# Changing a nanobody against an archaeal peptidylprolyl isomerase

This site on an archaeal peptidylprolyl isomerase poses a mixed chemical problem. Hydrophobic side chains lie among acids, an arginine and a histidine, so a binder must cover nonpolar surface while finding partners for the polar groups it buries. All structures and binding effects described here are inferred by computation, not observed.

Target: MDETSRTTATVVIDLYASQAPDHVENFIAHSVNDNYKSTIFHRVIDGFMIQGGDFESGTGSGGHAYNWYGYCNGQAETSSSACDRTSWTVGDEANNGLVHEPGVISMAKTSSPNTGGSQFFIVPEDSTPSHLDGQHTVFGKVSSGLSSVTAISDVETGDNDRPIFEVRLLSVDIS

Starting nanobody: QVQLQESGGGLVQPGGSLRLSCAASGTGTGLYYAGWYRQAPGKERELVASINEGGKTKYAESVEGRFTISRDNVKNTLYLQMNSLKPEDTAMYYCRDRANESWGQGTQVTVSS

Co-folded model of the target and the binder:
Amino acid sequence: MDETSRTTATVVIDLYASQAPDHVENFIAHSVNDNYKSTIFHRVIDGFMIQGGDFESGTGSGGHAYNWYGYCNGQAETSSSACDRTSWTVGDEANNGLVHEPGVISMAKTSSPNTGGSQFFIVPEDSTPSHLDGQHTVFGKVSSGLSSVTAISDVETGDNDRPIFEVRLLSVDIS
Amino acid sequence: QVQLQESGGGLVQPGGSLRLSCAASGTGTGLYYAGWYRQAPGKERELVASINEGGKTKYAESVEGRFTISRDNVKNTLYLQMNSLKPEDTAMYYCRDRANESWGQGTQVTVSS
């Protein structure tokens, strides 16, 4: 009975609170409340990005903002009273002067504005997805462990770009 | 929403060539991260070739050197040039826009004498 061996890695990310304050606050709030603990990178595309943070379904269909940021499923509202929490989204901060270069962390969302909830993606070493500039909010950048992000981007995936062997995000620690 | 339509499939003899096309339409992206997949009867769908935003390509080992993926950013069209076709290449071929998670309906390629 030989046990399955596992590899763990640490990725350190500097958050850009001045350029994307709501996105940084939302990421921190999910992190300190363990919403990202034991989630997976459910969608991985070599030469593009690794995507995770769907604490609701693990498929890319779920996740929501931790706090009320004024948007209900992308629609601006003056109050949260008529908006179920599972529909809370963060308003885009994508015109903050930051671009999608290797190592950035950026917000996943639908094609509609202001629909980021909890999902995020990280850009590996060999990727510059510049077509996302001004549409997705860059809110940080990897300062250590980028080679691990690239290694994750290279794992074997099925036809929905889901890793064949799970890549699990064990925890996110804020310091 | 991106809609994808494949064309160019058909019946061809071993050693022959076909060129598949995939036209993208609708609102969204220009096939920045795209690929061709195939599914033979009774088998799982497999990635055959992919292309990223910068034009970097990758191929399944079974087709490398025989197939060429390319993209026309003006026409929003993805191509697969298939040369030296073998009976083992017989499958339904699908276009995928990987960034938008969209599939085409497929085009049949049959390699038979």

Numbering runs sequentially along each chain, without an antibody scheme. Each variant is built on the reference, the best design so far, and compared with it.

## Y32→Q + R96→T

What follows from glutamine in CDR1 and threonine in CDR3? The variant is predicted to bind far more weakly. In the reference, binder Y32 touches target H131 and binder R96 forms a salt bridge with target D161. The variant has no reliable pose, and neither change can be blamed alone.

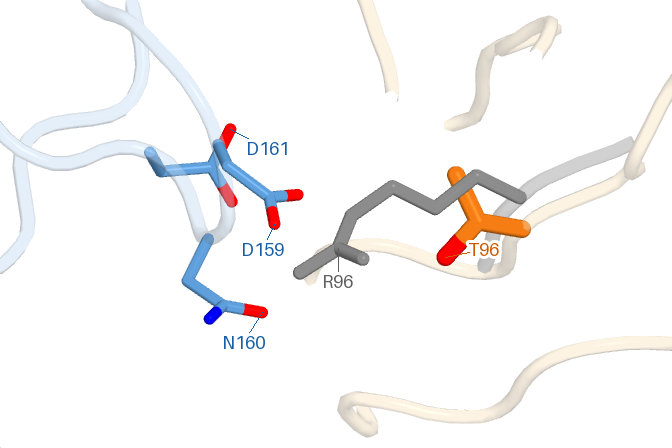
R96→T near target D159, N160 and D161, with the old side chain gray, the new one orange and target residues blue. Each close-up shows one of several predicted models, with close polar atoms joined by dashes; some don't hold up in repeat predictions, and the text doesn't count them.

## Y32→S + R98→N

How do smaller polar residues fare in these loops? Together they are computed to be strongly unfavorable, leaving the placement uncertain. Besides the Y32 ring, the binder gives up R98, which lies against target I45 and pairs with D161. Asparagine has neither its reach nor its charge.

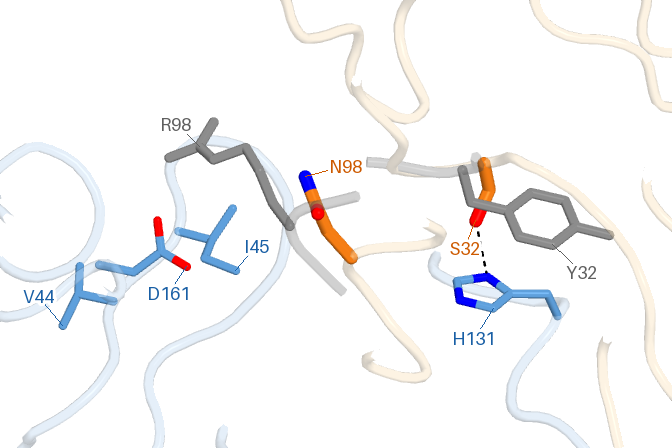
R98→N and Y32→S near target V44, I45, H131 and D161.

## N52→Y + E53→L

What if CDR2 becomes more hydrophobic? Weaker binding is predicted. Binder N52 only grazes target G47, whereas tyrosine contacts both G47 and D46, hydrogen bonding to the latter. Leucine keeps the contact of binder E53 with target P129 but loses its hydrogen bonds to S130 and H131, a loss that may outweigh the gain.

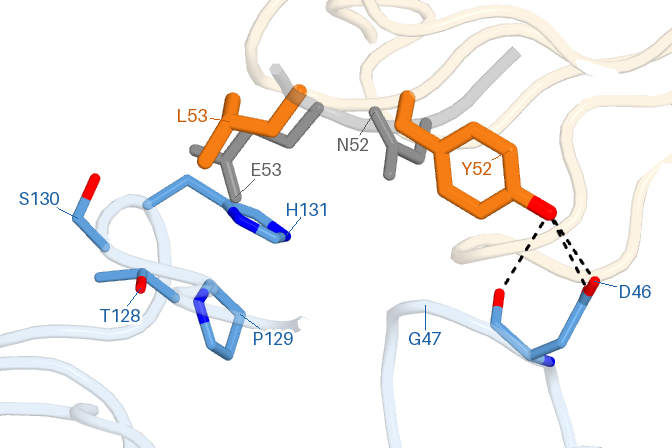
E53→L and N52→Y near target D46, G47, P129, S130 and H131.

## Y32→G

What does removing this CDR1 side chain do? The change is computed to be roughly neutral. Its contact with target H131 disappears and others shift, with binder Y37 gaining a hydrogen bond to target D161. The ring appears dispensable here.

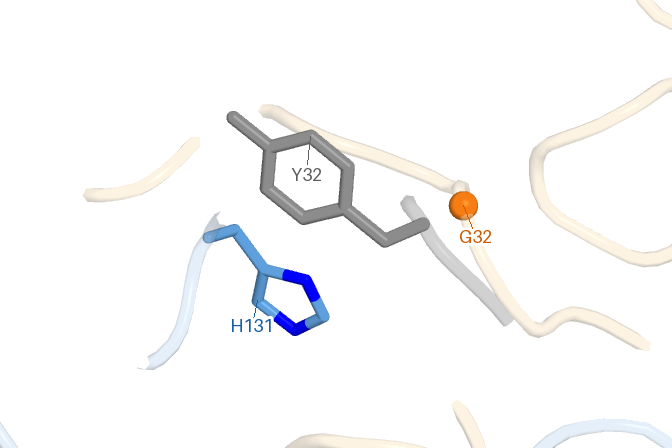
Y32→G beside target H131.

## Y33→L

Can leucine replace the neighboring tyrosine? This variant is predicted to bind much more weakly. Binder Y33 rests against target F48, P129 and H131. Leucine is hydrophobic but lacks the broad ring, and no dependable pose emerges.

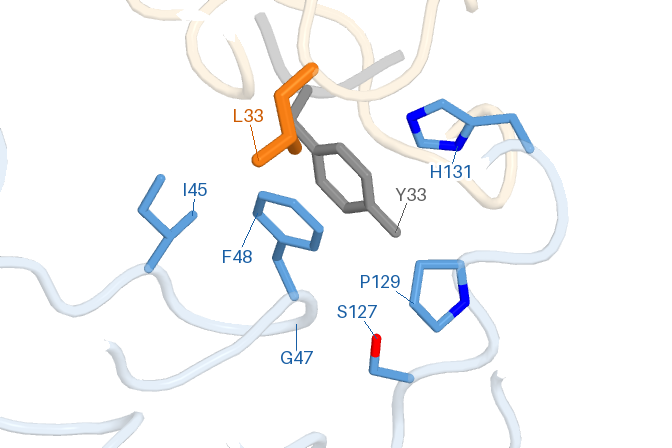
Y33→L near target F48, P129 and H131.

## E53→S + A99→I

What about shortening a CDR2 residue while enlarging one in CDR3? The computed effect is very unfavorable, with no clear pose. Serine may be too short for the bonds that binder E53 makes to target S130 and H131. Isoleucine might also crowd the spot where binder A99 touches target F48 and bonds through its backbone to R43.

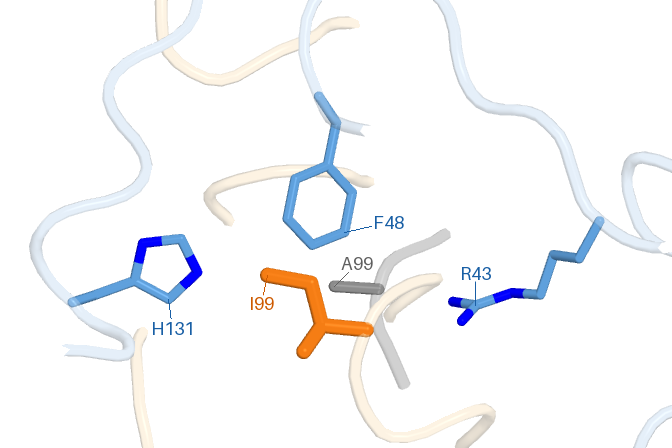
A99→I near target R43, F48 and H131.

## Y33→S + R96→L

How does the binder respond to trading a ring and a charge? Its predicted binding becomes far weaker. The CDR1 ring against target F48 and a CDR3 charge opposite target D161 go together. Without a trustworthy pose, their effects cannot be separated.

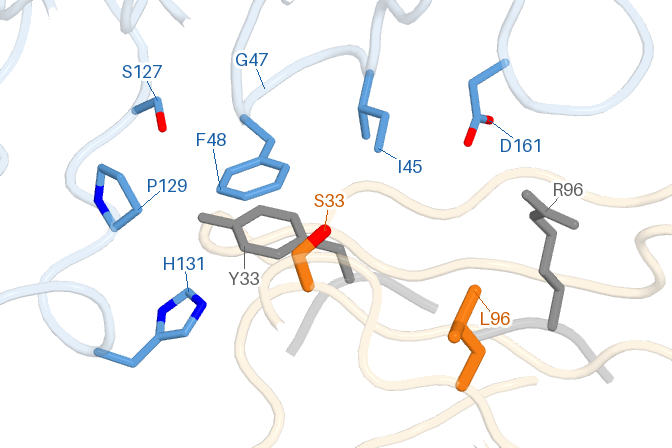
Y33→S and R96→L near target F48, P129, H131 and D161.

## Y33→F

Does the CDR1 tyrosine's hydroxyl matter? Removing it is computed to be unfavorable. Phenylalanine touches target G47 and F48 but leaves P129 and H131, while binder E53 loses its hydrogen bonds to target S130. The hydroxyl may help position the ring, although it has no identified hydrogen bond to the target.

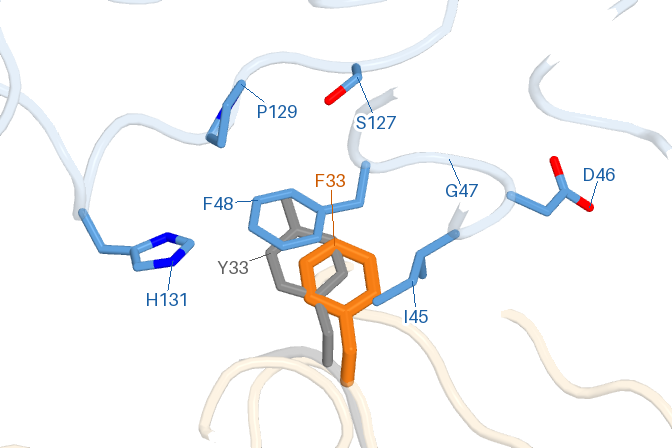
Y33→F near target G47, F48, P129 and H131.

## E53→F + A99→L

How do larger hydrophobic residues suit CDR2 and CDR3? The pair is predicted to bind far more weakly and finds no convincing pose. Phenylalanine cannot reproduce the glutamate's hydrogen bonds to target S130 and H131, and leucine adds bulk where alanine meets target F48. Either could contribute.

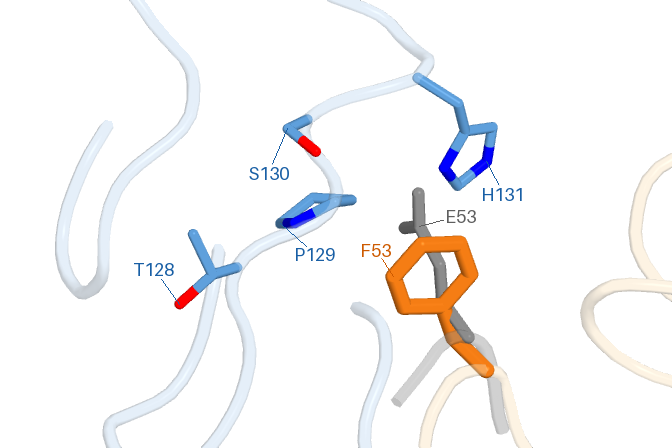
E53→F near target T128, P129, S130 and H131.

## Y33→F + R98→Y

What happens when the CDR1 phenylalanine is joined by a CDR3 tyrosine? The combination is computed to be highly unfavorable, its pose unresolved. It fares worse than Y33→F alone, suggesting an added cost from replacing binder R98. Tyrosine cannot form the salt bridge to target D161.

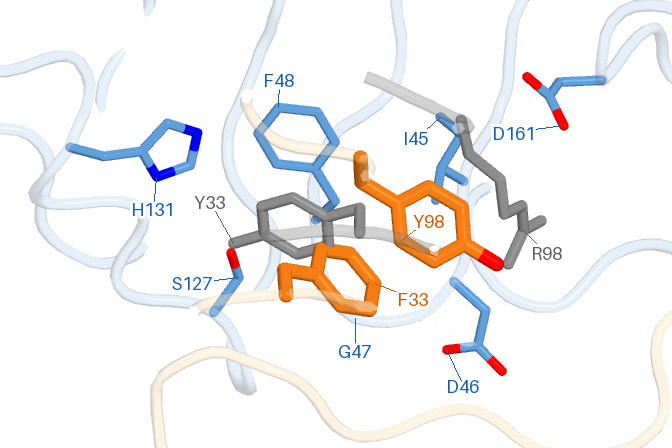
Y33→F and R98→Y near target I45, F48, H131 and D161.

## Y33→I

How does a β-branched side chain behave in this CDR1 position? Predicted binding is about unchanged, so the reference stays. Isoleucine keeps only the contact with target F48, while binder N52 gains a hydrogen bond to the backbone of target G47. The contacts do not explain why leucine fares so differently.

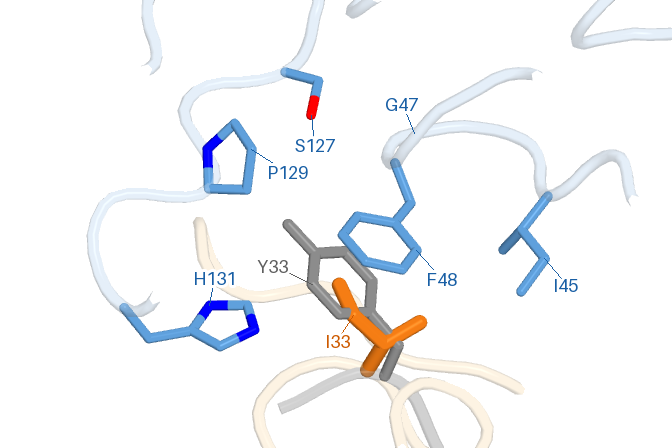
Y33→I near target G47, F48, P129 and H131.

## E53→G + E101→Q

What comes of removing acids from CDR2 and CDR3? Much weaker binding is predicted, and the pose is uncertain. Glycine has no side chain to offer target S130 and H131, and glutamine lacks the charge that pairs binder E101 with target R43.

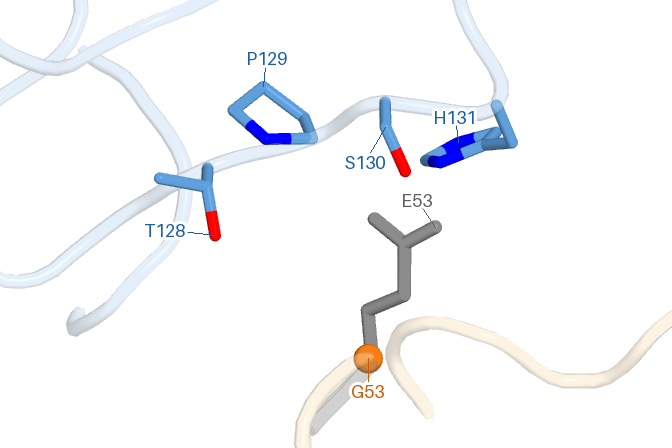
E53→G near target T128, P129, S130 and H131.

## Y32→T + A99→D

What do threonine in CDR1 and aspartate in CDR3 bring? The pair is computed to be favorable and becomes the reference. Threonine gives up the contact with target H131. Aspartate keeps the alanine's contacts with target R43 and F48 and adds a hydrogen bond to H131. That bond is a plausible cause, but neither change is tested alone, and binder Y37 and W103 also gain hydrogen bonds, to target D161 and N160 respectively.

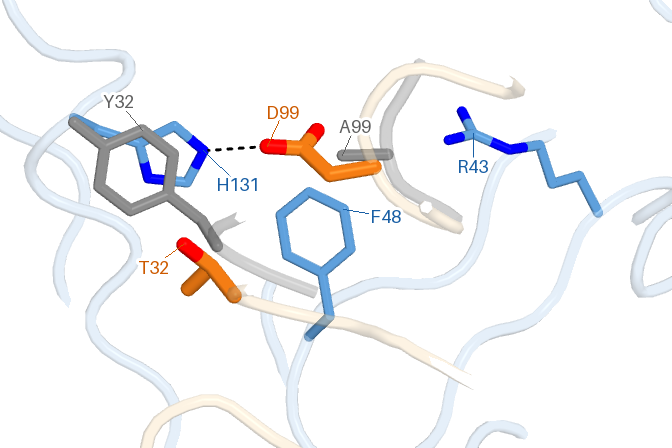
A99→D and Y32→T near target R43, F48 and H131.

## E101→Q

What does an amide in place of this CDR3 acid do by itself? The variant is predicted to bind more weakly. Glutamine still lies against target R43, but the salt bridge is gone. With shape nearly preserved, charge is the likely difference.

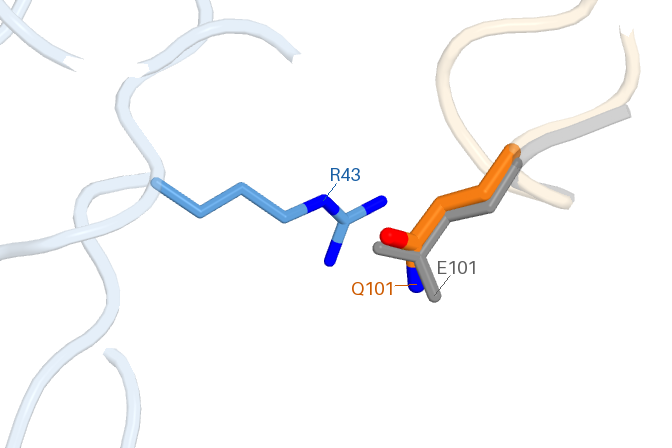
E101→Q beside target R43.

## Y33→I

How does this isoleucine fare alongside binder T32 and D99? Here it is computed to be strongly unfavorable, with no credible pose. In this reference, the only target residue Y33 touches is F48, so its contacts hardly explain the drop. A change tolerated in one background need not transfer to another.

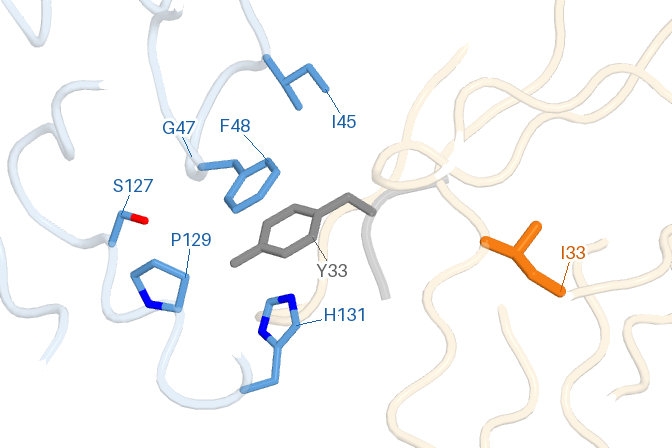
Y33→I, laid onto the earlier design's pose, near target F48, P129 and H131.

## N100→Q

What is the effect of lengthening a CDR3 amide? The variant is predicted to bind more tightly and is carried forward. Neither residue makes lasting contact with the target, so the contacts offer no explanation. An effect on loop shape is one possibility.

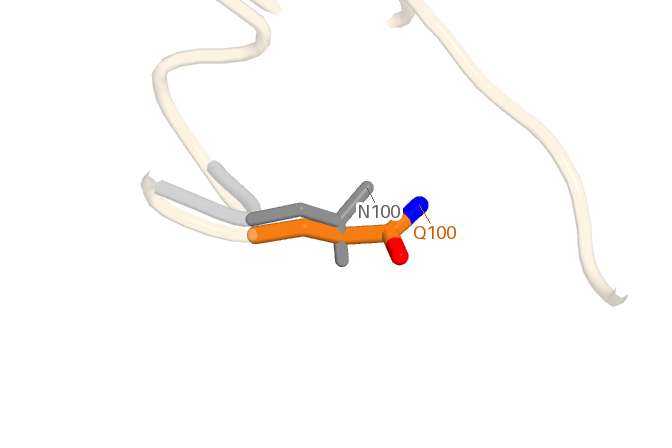
N100→Q, with no target residue close enough to be drawn.

## T32→Y + G54→D

What if tyrosine returns to CDR1 while CDR2 gains an acid? The pair is computed to be favorable and becomes the reference. Binder Y32 again touches target H131, while D54, like the glycine before it, stays out of regular contact. Binder Y33 regains target P129, and binder N52 bonds to the backbone of target D46, though some hydrogen bonds from the framework are lost. Credit cannot be divided between the changes.

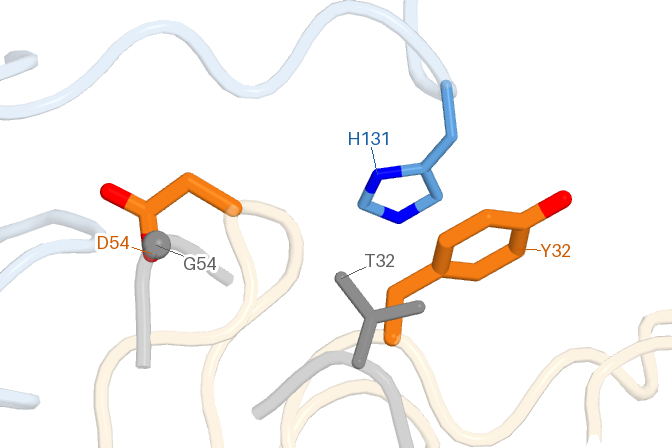
T32→Y and G54→D with target H131.

## The resulting design

The best design carries G54→D + A99→D + N100→Q. It is predicted to bind far more tightly than the starting nanobody, with a confidently modelled interface.

Final nanobody: QVQLQESGGGLVQPGGSLRLSCAASGTGTGLYYAGWYRQAPGKERELVASINEDGKTKYAESVEGRFTISRDNVKNTLYLQMNSLKPEDTAMYYCRDRDQESWGQGTQVTVSS

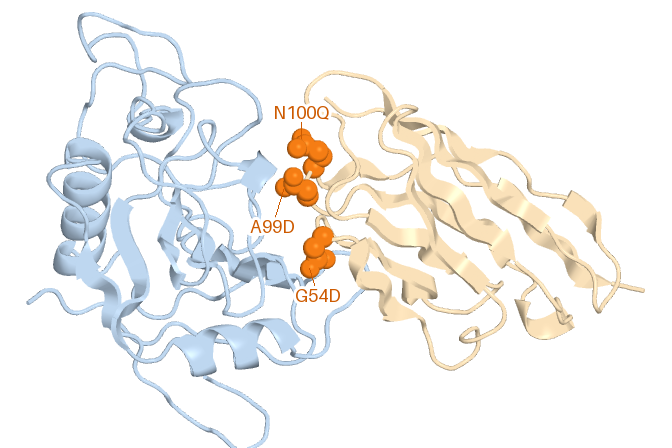
The final complex, with the target pale blue, the binder pale orange and side chains that differ from the start as orange spheres.

## What this target wants from a binder

The predictions favor tyrosine at binder position 33, covering target F48, P129 and H131, and glutamate at 53, hydrogen bonding to target S130 and H131. Binder Y32 adds contact with H131 but seems more negotiable. The favored design has aspartate at 99, also bonding to H131, along with D54 and Q100, whose roles remain unexplained.

Complementary charges carry much of the rest. Binder R96 and R98 pair with target D161, and binder E101 with target R43. In the framework, which is never varied, binder K58 pairs with target D46 and binder R45 with target D159, which binder Y37 and W103 also touch.

The predictions argue against replacing Y33 or neutralizing E101. They also disfavor every variant that replaces E53, R96 or R98, or puts a bulky hydrophobic residue at 99, although that evidence comes entirely from paired changes.